# Shaping a nanobody against a secreted bacterial protein

The target was a secreted protein from Gammaproteobacteria, possibly a single domain of it. The site combined strands rich in serine, threonine and valine with loops carrying several lysines.

Target sequence: MTAGGIPFTGNGARLSPGRALLCGLALLLCGGEALARQLPSDMLVGFVASAQYPVITLKKPKQSLLRSVLTLGLGKKTVSYSVAPSVRIRTAQNLFIVYGRMPQLKGSFVGLKSDNNGQVKQIWELTEKEALDYVRRPDARFPQ

Starting nanobody: EVQLVESGGGLVQAGGSLRLSCVASGIIDKDSALAWYRQPPGNERDWVATIFPKKTIYADSVKGRFTVSRDNAKNTLYLQMNSLEPEDTATYYCWDAENEIWGQGTLVTVSS

Here is the predicted structure of the unmutated complex.
Amino acid sequence: MTAGGIPFTGNGARLSPGRALLCGLALLLCGGEALARQLPSDMLVGFVASAQYPVITLKKPKQSLLRSVLTLGLGKKTVSYSVAPSVRIRTAQNLFIVYGRMPQLKGSFVGLKSDNNGQVKQIWELTEKEALDYVRRPDARFPQ
Amino acid sequence: EVQLVESGGGLVQAGGSLRLSCVASGIIDKDSALAWYRQPPGNERDWVATIFPKKTIYADSVKGRFTVSRDNAKNTLYLQMNSLEPEDTATYYCWDAENEIWGQGTLVTVSS
């Protein structure tokens, strides 16, 4: 069983100094959409305690550890948010799902965007890497 | 451990009213949502109404006829159902979003 991927070889990166640098840079530039999709700014990021349309409930993180993804799921208290019927939900695989499938989000990290009425209009299920990166952004918001 | 117990269901004629109660046996976080759902005979469970700390939302089919309220001192969620129609016949469930807990349900039958 051979994964078609190239193993990480530090020495391999040195076999063609210019090509290794360009491959690394090209991977970031060309594979940015494959490795990291563009996420909206100013998302409310949290761990999903429960999700049943029209409610999504996130855990409140402990305040001393707000910038750590591990603390997003450690709180005992929650905050519930109302979800618009027009909500767009993207999975970690970047697929859309209908709001009837919201219960599958339980136990995932998500980012939320709300409309002007305070209803959630976008739900982004985050990969672990995306959640780790996003929680350190200055524009990240957290359940209060 | 939180448990939810619904009561107040029964048989009522169309146009009538009922009030359902959902009593929690433990502490329910005031920042969490509580909701009513219903399951008509032979159908999927449908959302009815949700109460949040500062707002309440209703399914279009019940708006203006049903009112949800909450008594935190009694740990009780209420559903006042007015102008009942045969289509309101269902088992009604209370749901706690924080703990993801359902009650056992209470049957409401609206006769034409």

Numbering runs sequentially along each chain, not by an antibody scheme. All structures and effects here are a structural model's predictions, plausible but untested by experiment.

At the start, the binder's Ala33, Trp47, Thr50, Phe52, Ile57 and Trp95 surrounded a nonpolar patch formed by target Pro54 and Val55. Binder Asp31 and Glu100 made salt bridges with target Lys60 and Lys106, respectively. Each design was built on the best so far, called the baseline, and compared with it.

## 1. F52N+W95L

F52N+W95L gave a much poorer predicted binder and was dropped. In the baseline, the binder's Phe52 (CDR2) lay against target Val55, Ser80, Tyr81 and Ser82, while its Trp95 (CDR3) covered target Gln52 and Val55. The variant could not be placed reliably, perhaps because smaller side chains could not replace those broad aromatic surfaces.

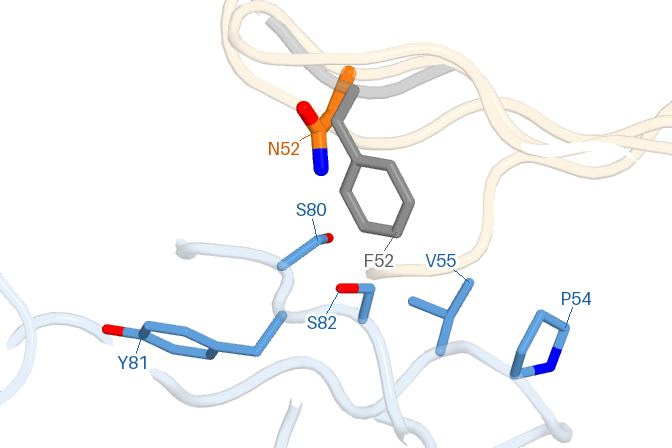
F52N overlaid on the baseline pose, with the old side chain gray, the new one orange, and target Pro54, Val55, Ser80, Tyr81 and Ser82 blue. In every panel, a dashed line is a polar contact in that particular model; the text follows the consensus of the predictions, so the two can differ.

## 2. D29M+E100P

D29M+E100P was predicted to diminish binding sharply and was discarded. Binder Asp29 (CDR1) had only grazed target Lys77 and Thr78, whereas binder Glu100 (CDR3) had contacted target Ser50 and paired with Lys106. No dependable complex emerged. Proline removes the charge and restricts the backbone, making it the likelier cause, though neither mutation was tested alone.

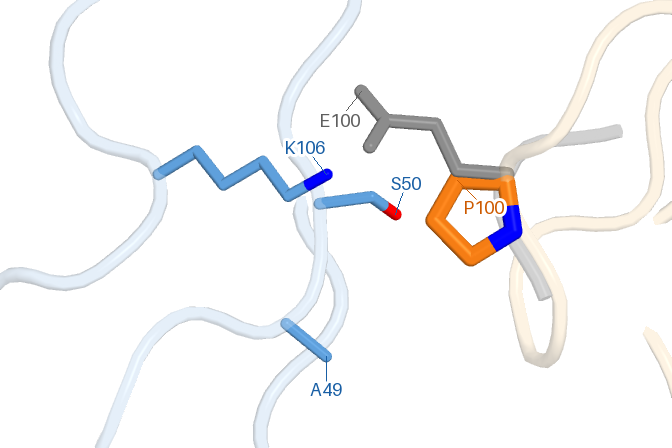
E100P beside target Ala49, Ser50 and Lys106.

## 3. A33R+F52G

The predicted effect of A33R+F52G was strongly negative, so the baseline stood. Binder Ala33 (CDR1) had sat against target Val55, with a backbone hydrogen bond to Ser80. The new binding mode was uncertain: arginine may have crowded this close approach, while glycine removed the packing supplied by the binder's Phe52 ring.

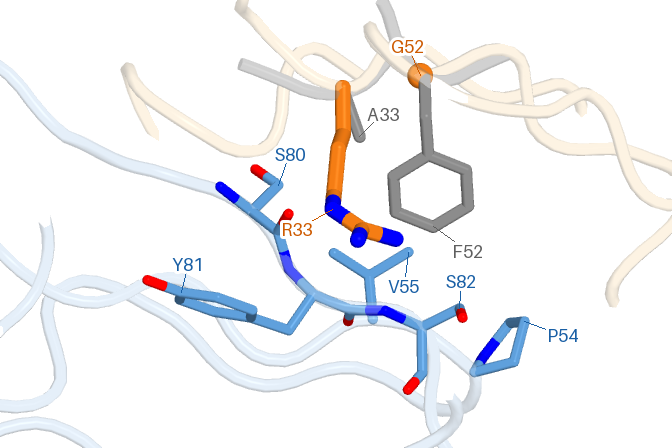
A33R+F52G overlaid on the baseline pose, near target Val55, Ser80 and Tyr81.

## 4. S32T+A33S

S32T+A33S was far less likely to bind, by the model, and was set aside. Binder Ser32 had lightly brushed target Thr78 and Ser80, and binder Ala33 had met target Val55. Even these small substitutions left no convincing pose. A hydroxyl beside nonpolar valine, or threonine's branching within the loop, may have fitted badly.

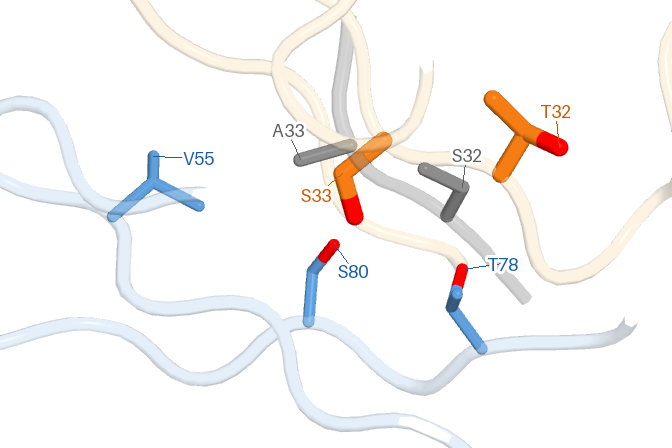
S32T+A33S overlaid on the baseline pose, with target Val55, Thr78 and Ser80.

## 5. D29Q+A97S

D29Q+A97S was a better predicted binder and became the baseline. In CDR3, Ser97 kept alanine's backbone hydrogen bond to target Ser50 and added hydrogen bonds to target Thr57 and Ser80. Binder Gln29 only skimmed target Lys77, while binder Trp102 gained contact with target Gln52. A small hydroxyl among polar neighbors plausibly explained the gain, but the mutations were not separated.

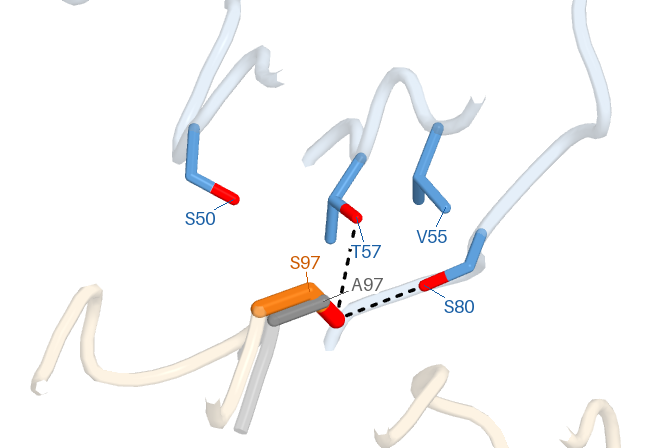
A97S among target Ser50, Val55, Thr57 and Ser80.

## 6. K55Q

K55Q was predicted to diminish binding greatly, leaving the baseline unchanged. Binder Lys55 (CDR2) had hydrogen-bonded to target Ser82; with glutamine, the nanobody had no reliable placement. Losing that bond or the positive charge may have mattered in this sequence, although the contacts did not explain so large an effect.

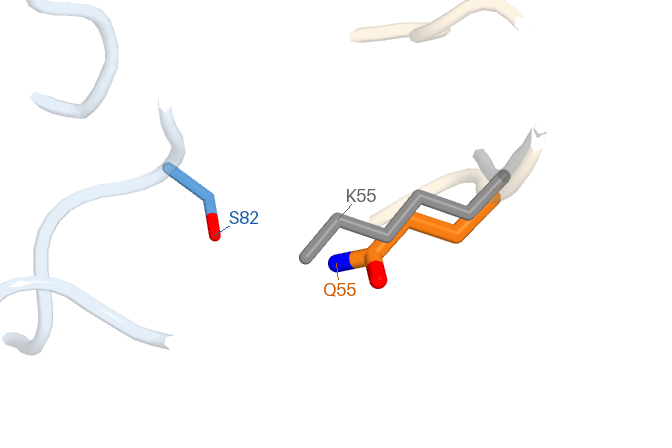
K55Q next to target Ser82.

## 7. F52Y+S97I

F52Y+S97I had a strongly negative predicted effect and was not kept. No trustworthy pose showed the new contacts. Isoleucine could not reproduce the side-chain hydrogen bonds from binder Ser97 to target Thr57 and Ser80, and tyrosine's extra hydroxyl may have disturbed the ring's fit along target Ser80 to Ser82.

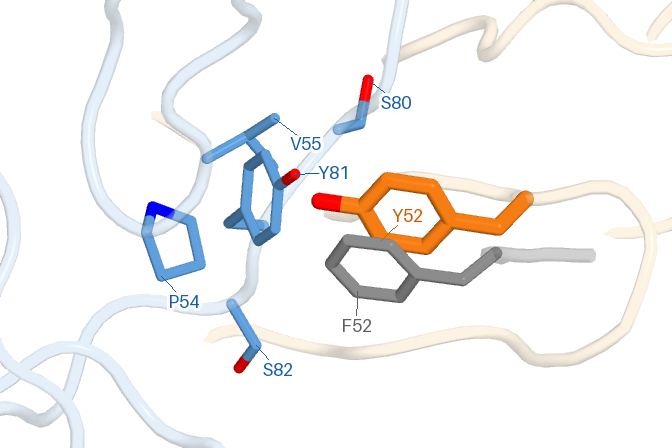
F52Y with target Pro54, Val55, Ser80, Tyr81 and Ser82.

## 8. F52Y+S97P

With F52Y+S97P, the nanobody was much less likely to bind, by the model, and the baseline stayed. Its position on the target was unresolved. Proline lacks both a hydroxyl and a backbone NH, so it could have disrupted the bonds from binder Ser97 to target Ser50, Thr57 and Ser80. Tyrosine again had a partner mutation, leaving its own effect unknown.

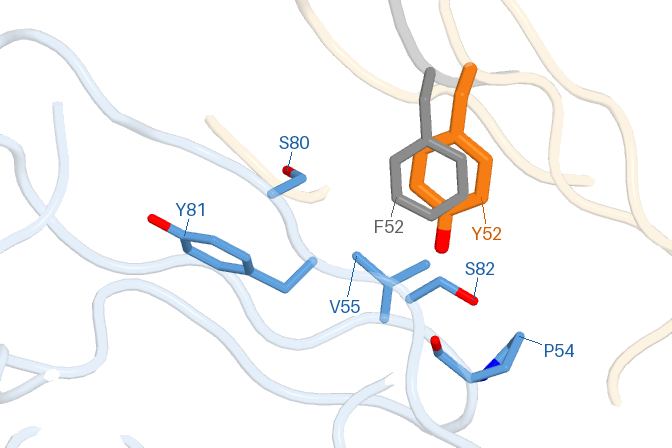
F52Y near target Val55 and Ser80 to Ser82.

## 9. F52L+I57G

F52L+I57G produced a far poorer predicted binder and was rejected. Binder Ile57 had rested on target Pro54, and binder Phe52 along target Ser80 to Ser82. Shrinking both probably stripped too much nonpolar surface from CDR2, and no credible complex was found.

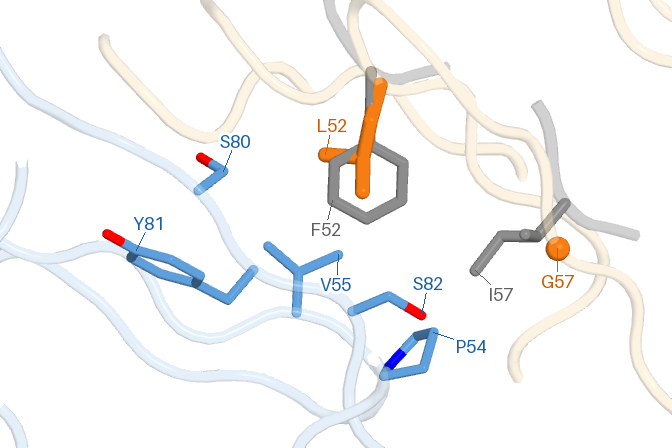
F52L+I57G facing target Pro54, Val55 and Ser80 to Ser82.

## 10. T50M

For T50M, the predicted effect was large and negative, so threonine stayed. Binder Thr50 (CDR2) had nestled against target Val55, but the variant could not be positioned with confidence. Methionine generally suits nonpolar partners, which suggested that its length was the problem.

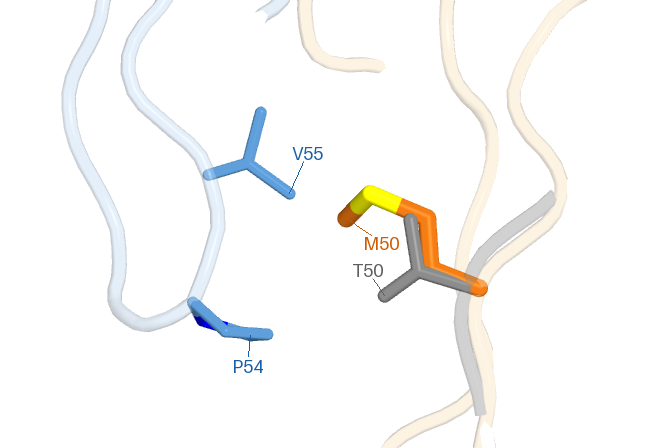
T50M overlaid on the baseline pose, beside target Pro54 and Val55.

## 11. K55Q+E98A

K55Q+E98A was predicted to boost binding, and both mutations were carried forward. Binder Gln55 only grazed target Ser82. Binder Glu98 had contacted and hydrogen-bonded to target Thr78, whereas Ala98 merely brushed target Ala49, Thr57 and Thr78.

The new contacts appeared in CDR1: Gln29 and Ser32 hydrogen-bonded to the backbone of target Lys76 and Thr78, respectively, and Asp31 met target Val79. Since K55Q alone had fared badly, E98A made the difference in this background, perhaps by leaving room for CDR1 to settle closer.

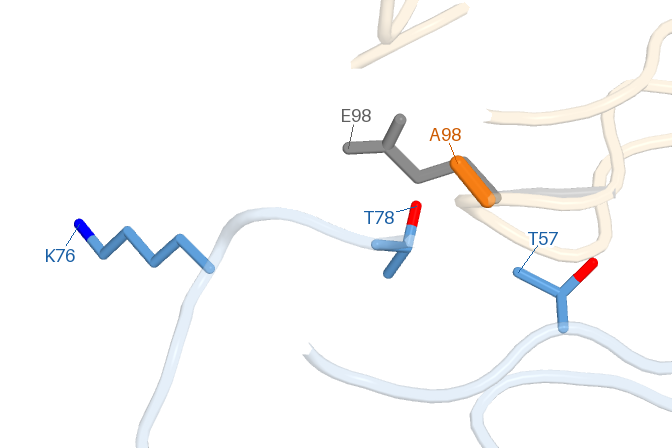
E98A near target Thr57, Lys76 and Thr78.

## 12. D31I

D31I made binding far less likely, by the model, and was discarded. Binder Asp31 had formed a salt bridge with target Lys60, touched Val79 and bonded backbone to backbone with Ser80. The isoleucine variant had no dependable pose, suggesting that hydrophobic bulk could not replace the charge pair.

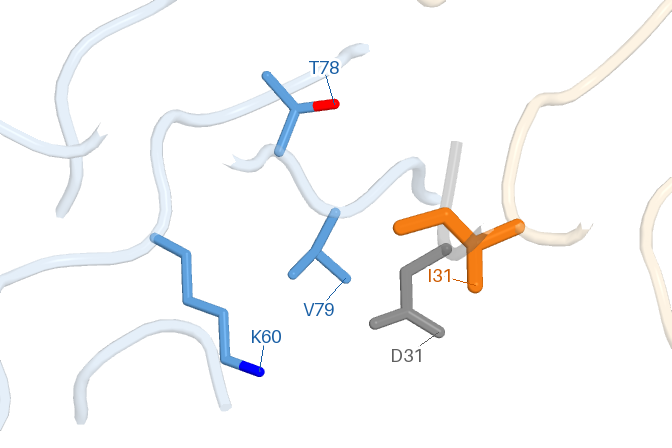
D31I beside target Lys60, Thr78 and Val79.

## 13. F52L+S97L

F52L+S97L was a much poorer predicted binder and was not retained. Its placement was uncertain. Leucine replaced both the flat ring along target Ser80 to Ser82 and the small hydroxyl bonded to target Thr57 and Ser80. Either loss could have been responsible.

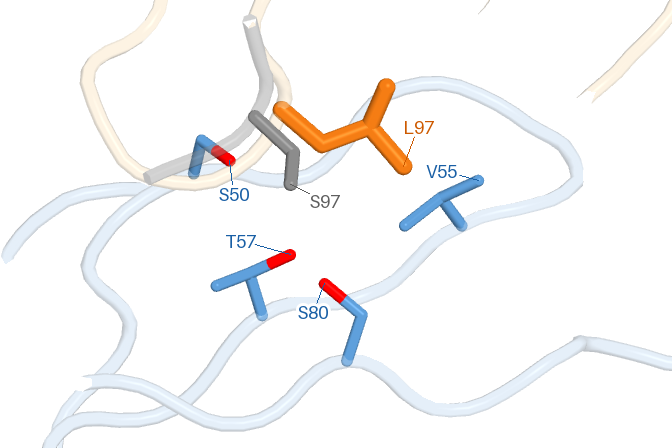
S97L overlaid on the baseline pose, among target Ser50, Val55, Thr57 and Ser80.

## 14. E100D

The predicted effect of E100D was positive, and it entered the baseline. Like glutamate, binder Asp100 lay against target Ser50 and Lys106 and formed the salt bridge. Binder Ser97 gained packing with target Thr57, while binder Tyr37 lost its packing with target Gln52. A shorter acid may have held the charge pair with less flexibility, but the contacts gave no clear explanation.

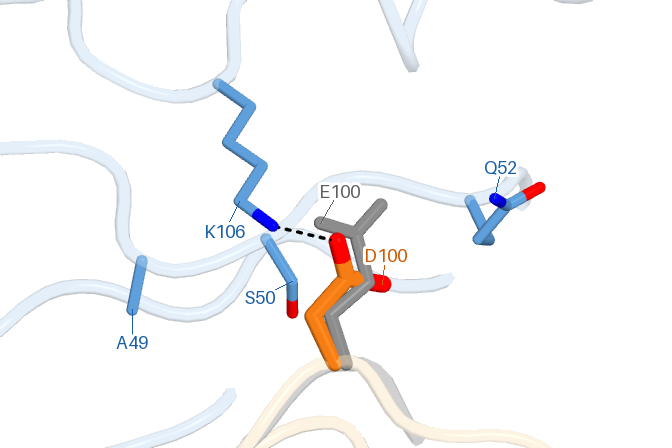
E100D with target Ala49, Ser50, Gln52 and Lys106.

## 15. D31W+A33N

D31W+A33N was predicted to diminish binding severely and was dropped. The variant had no reliable binding mode. Tryptophan removed the acid facing target Lys60, and asparagine put a larger, polar group where alanine had met target Val55. Either might also have disturbed CDR1's backbone hydrogen bonds to target Ser80.

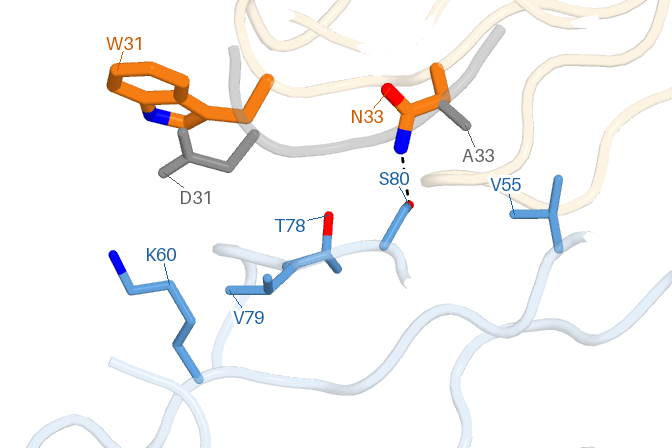
D31W+A33N near target Val55, Lys60, Val79 and Ser80.

## What the target wanted from a binder

Design 14 was the best overall and a far better predicted binder than the start. It carried D29Q+K55Q+A97S+E98A+E100D, and its interface was modelled with confidence.

Final nanobody: EVQLVESGGGLVQAGGSLRLSCVASGIIQKDSALAWYRQPPGNERDWVATIFPKQTIYADSVKGRFTVSRDNAKNTLYLQMNSLEPEDTATYYCWDSANDIWGQGTLVTVSS

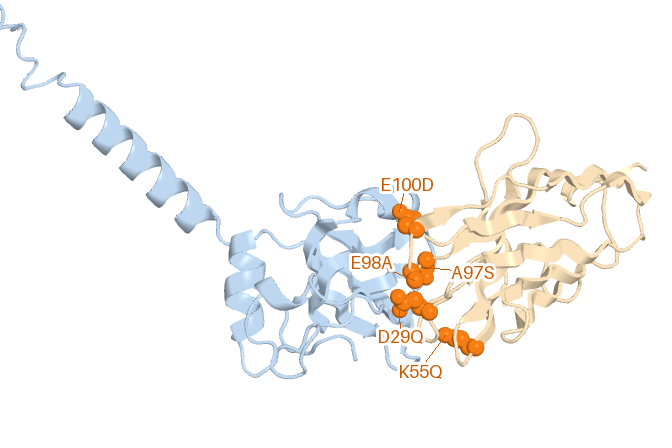
The whole final complex, with the target pale blue, the binder pale orange and side chains that differ from the start as orange spheres.

The predictions favored acids at binder positions 31 and 100, facing target Lys60 and Lys106, with aspartate preferred to glutamate at 100. Around target Pro54 and Val55, they favored keeping the binder's compact Ala33 and Thr50 and hydrophobic Trp47, Ile57 and Trp95, with aromatic Phe52 along the neighboring strand. Every design replacing Phe52 fared badly, though each carried another mutation.

Hydrogen bonds completed the favored interface: binder Ser97 reached target Ser50, Thr57 and Ser80, while the binder's Gln29, Ser32 and Tyr37 engaged the target backbone. Binder Gln55 was tolerated alongside a small Ala98, but not Glu98. Binder Tyr37 and Trp47 were never varied, so their roles rested on contacts alone.

The predictions disfavored designs that removed either salt bridge, enlarged binder positions 33 or 50, trimmed the hydrophobic packing, or put proline or a bulky nonpolar side chain at binder position 97.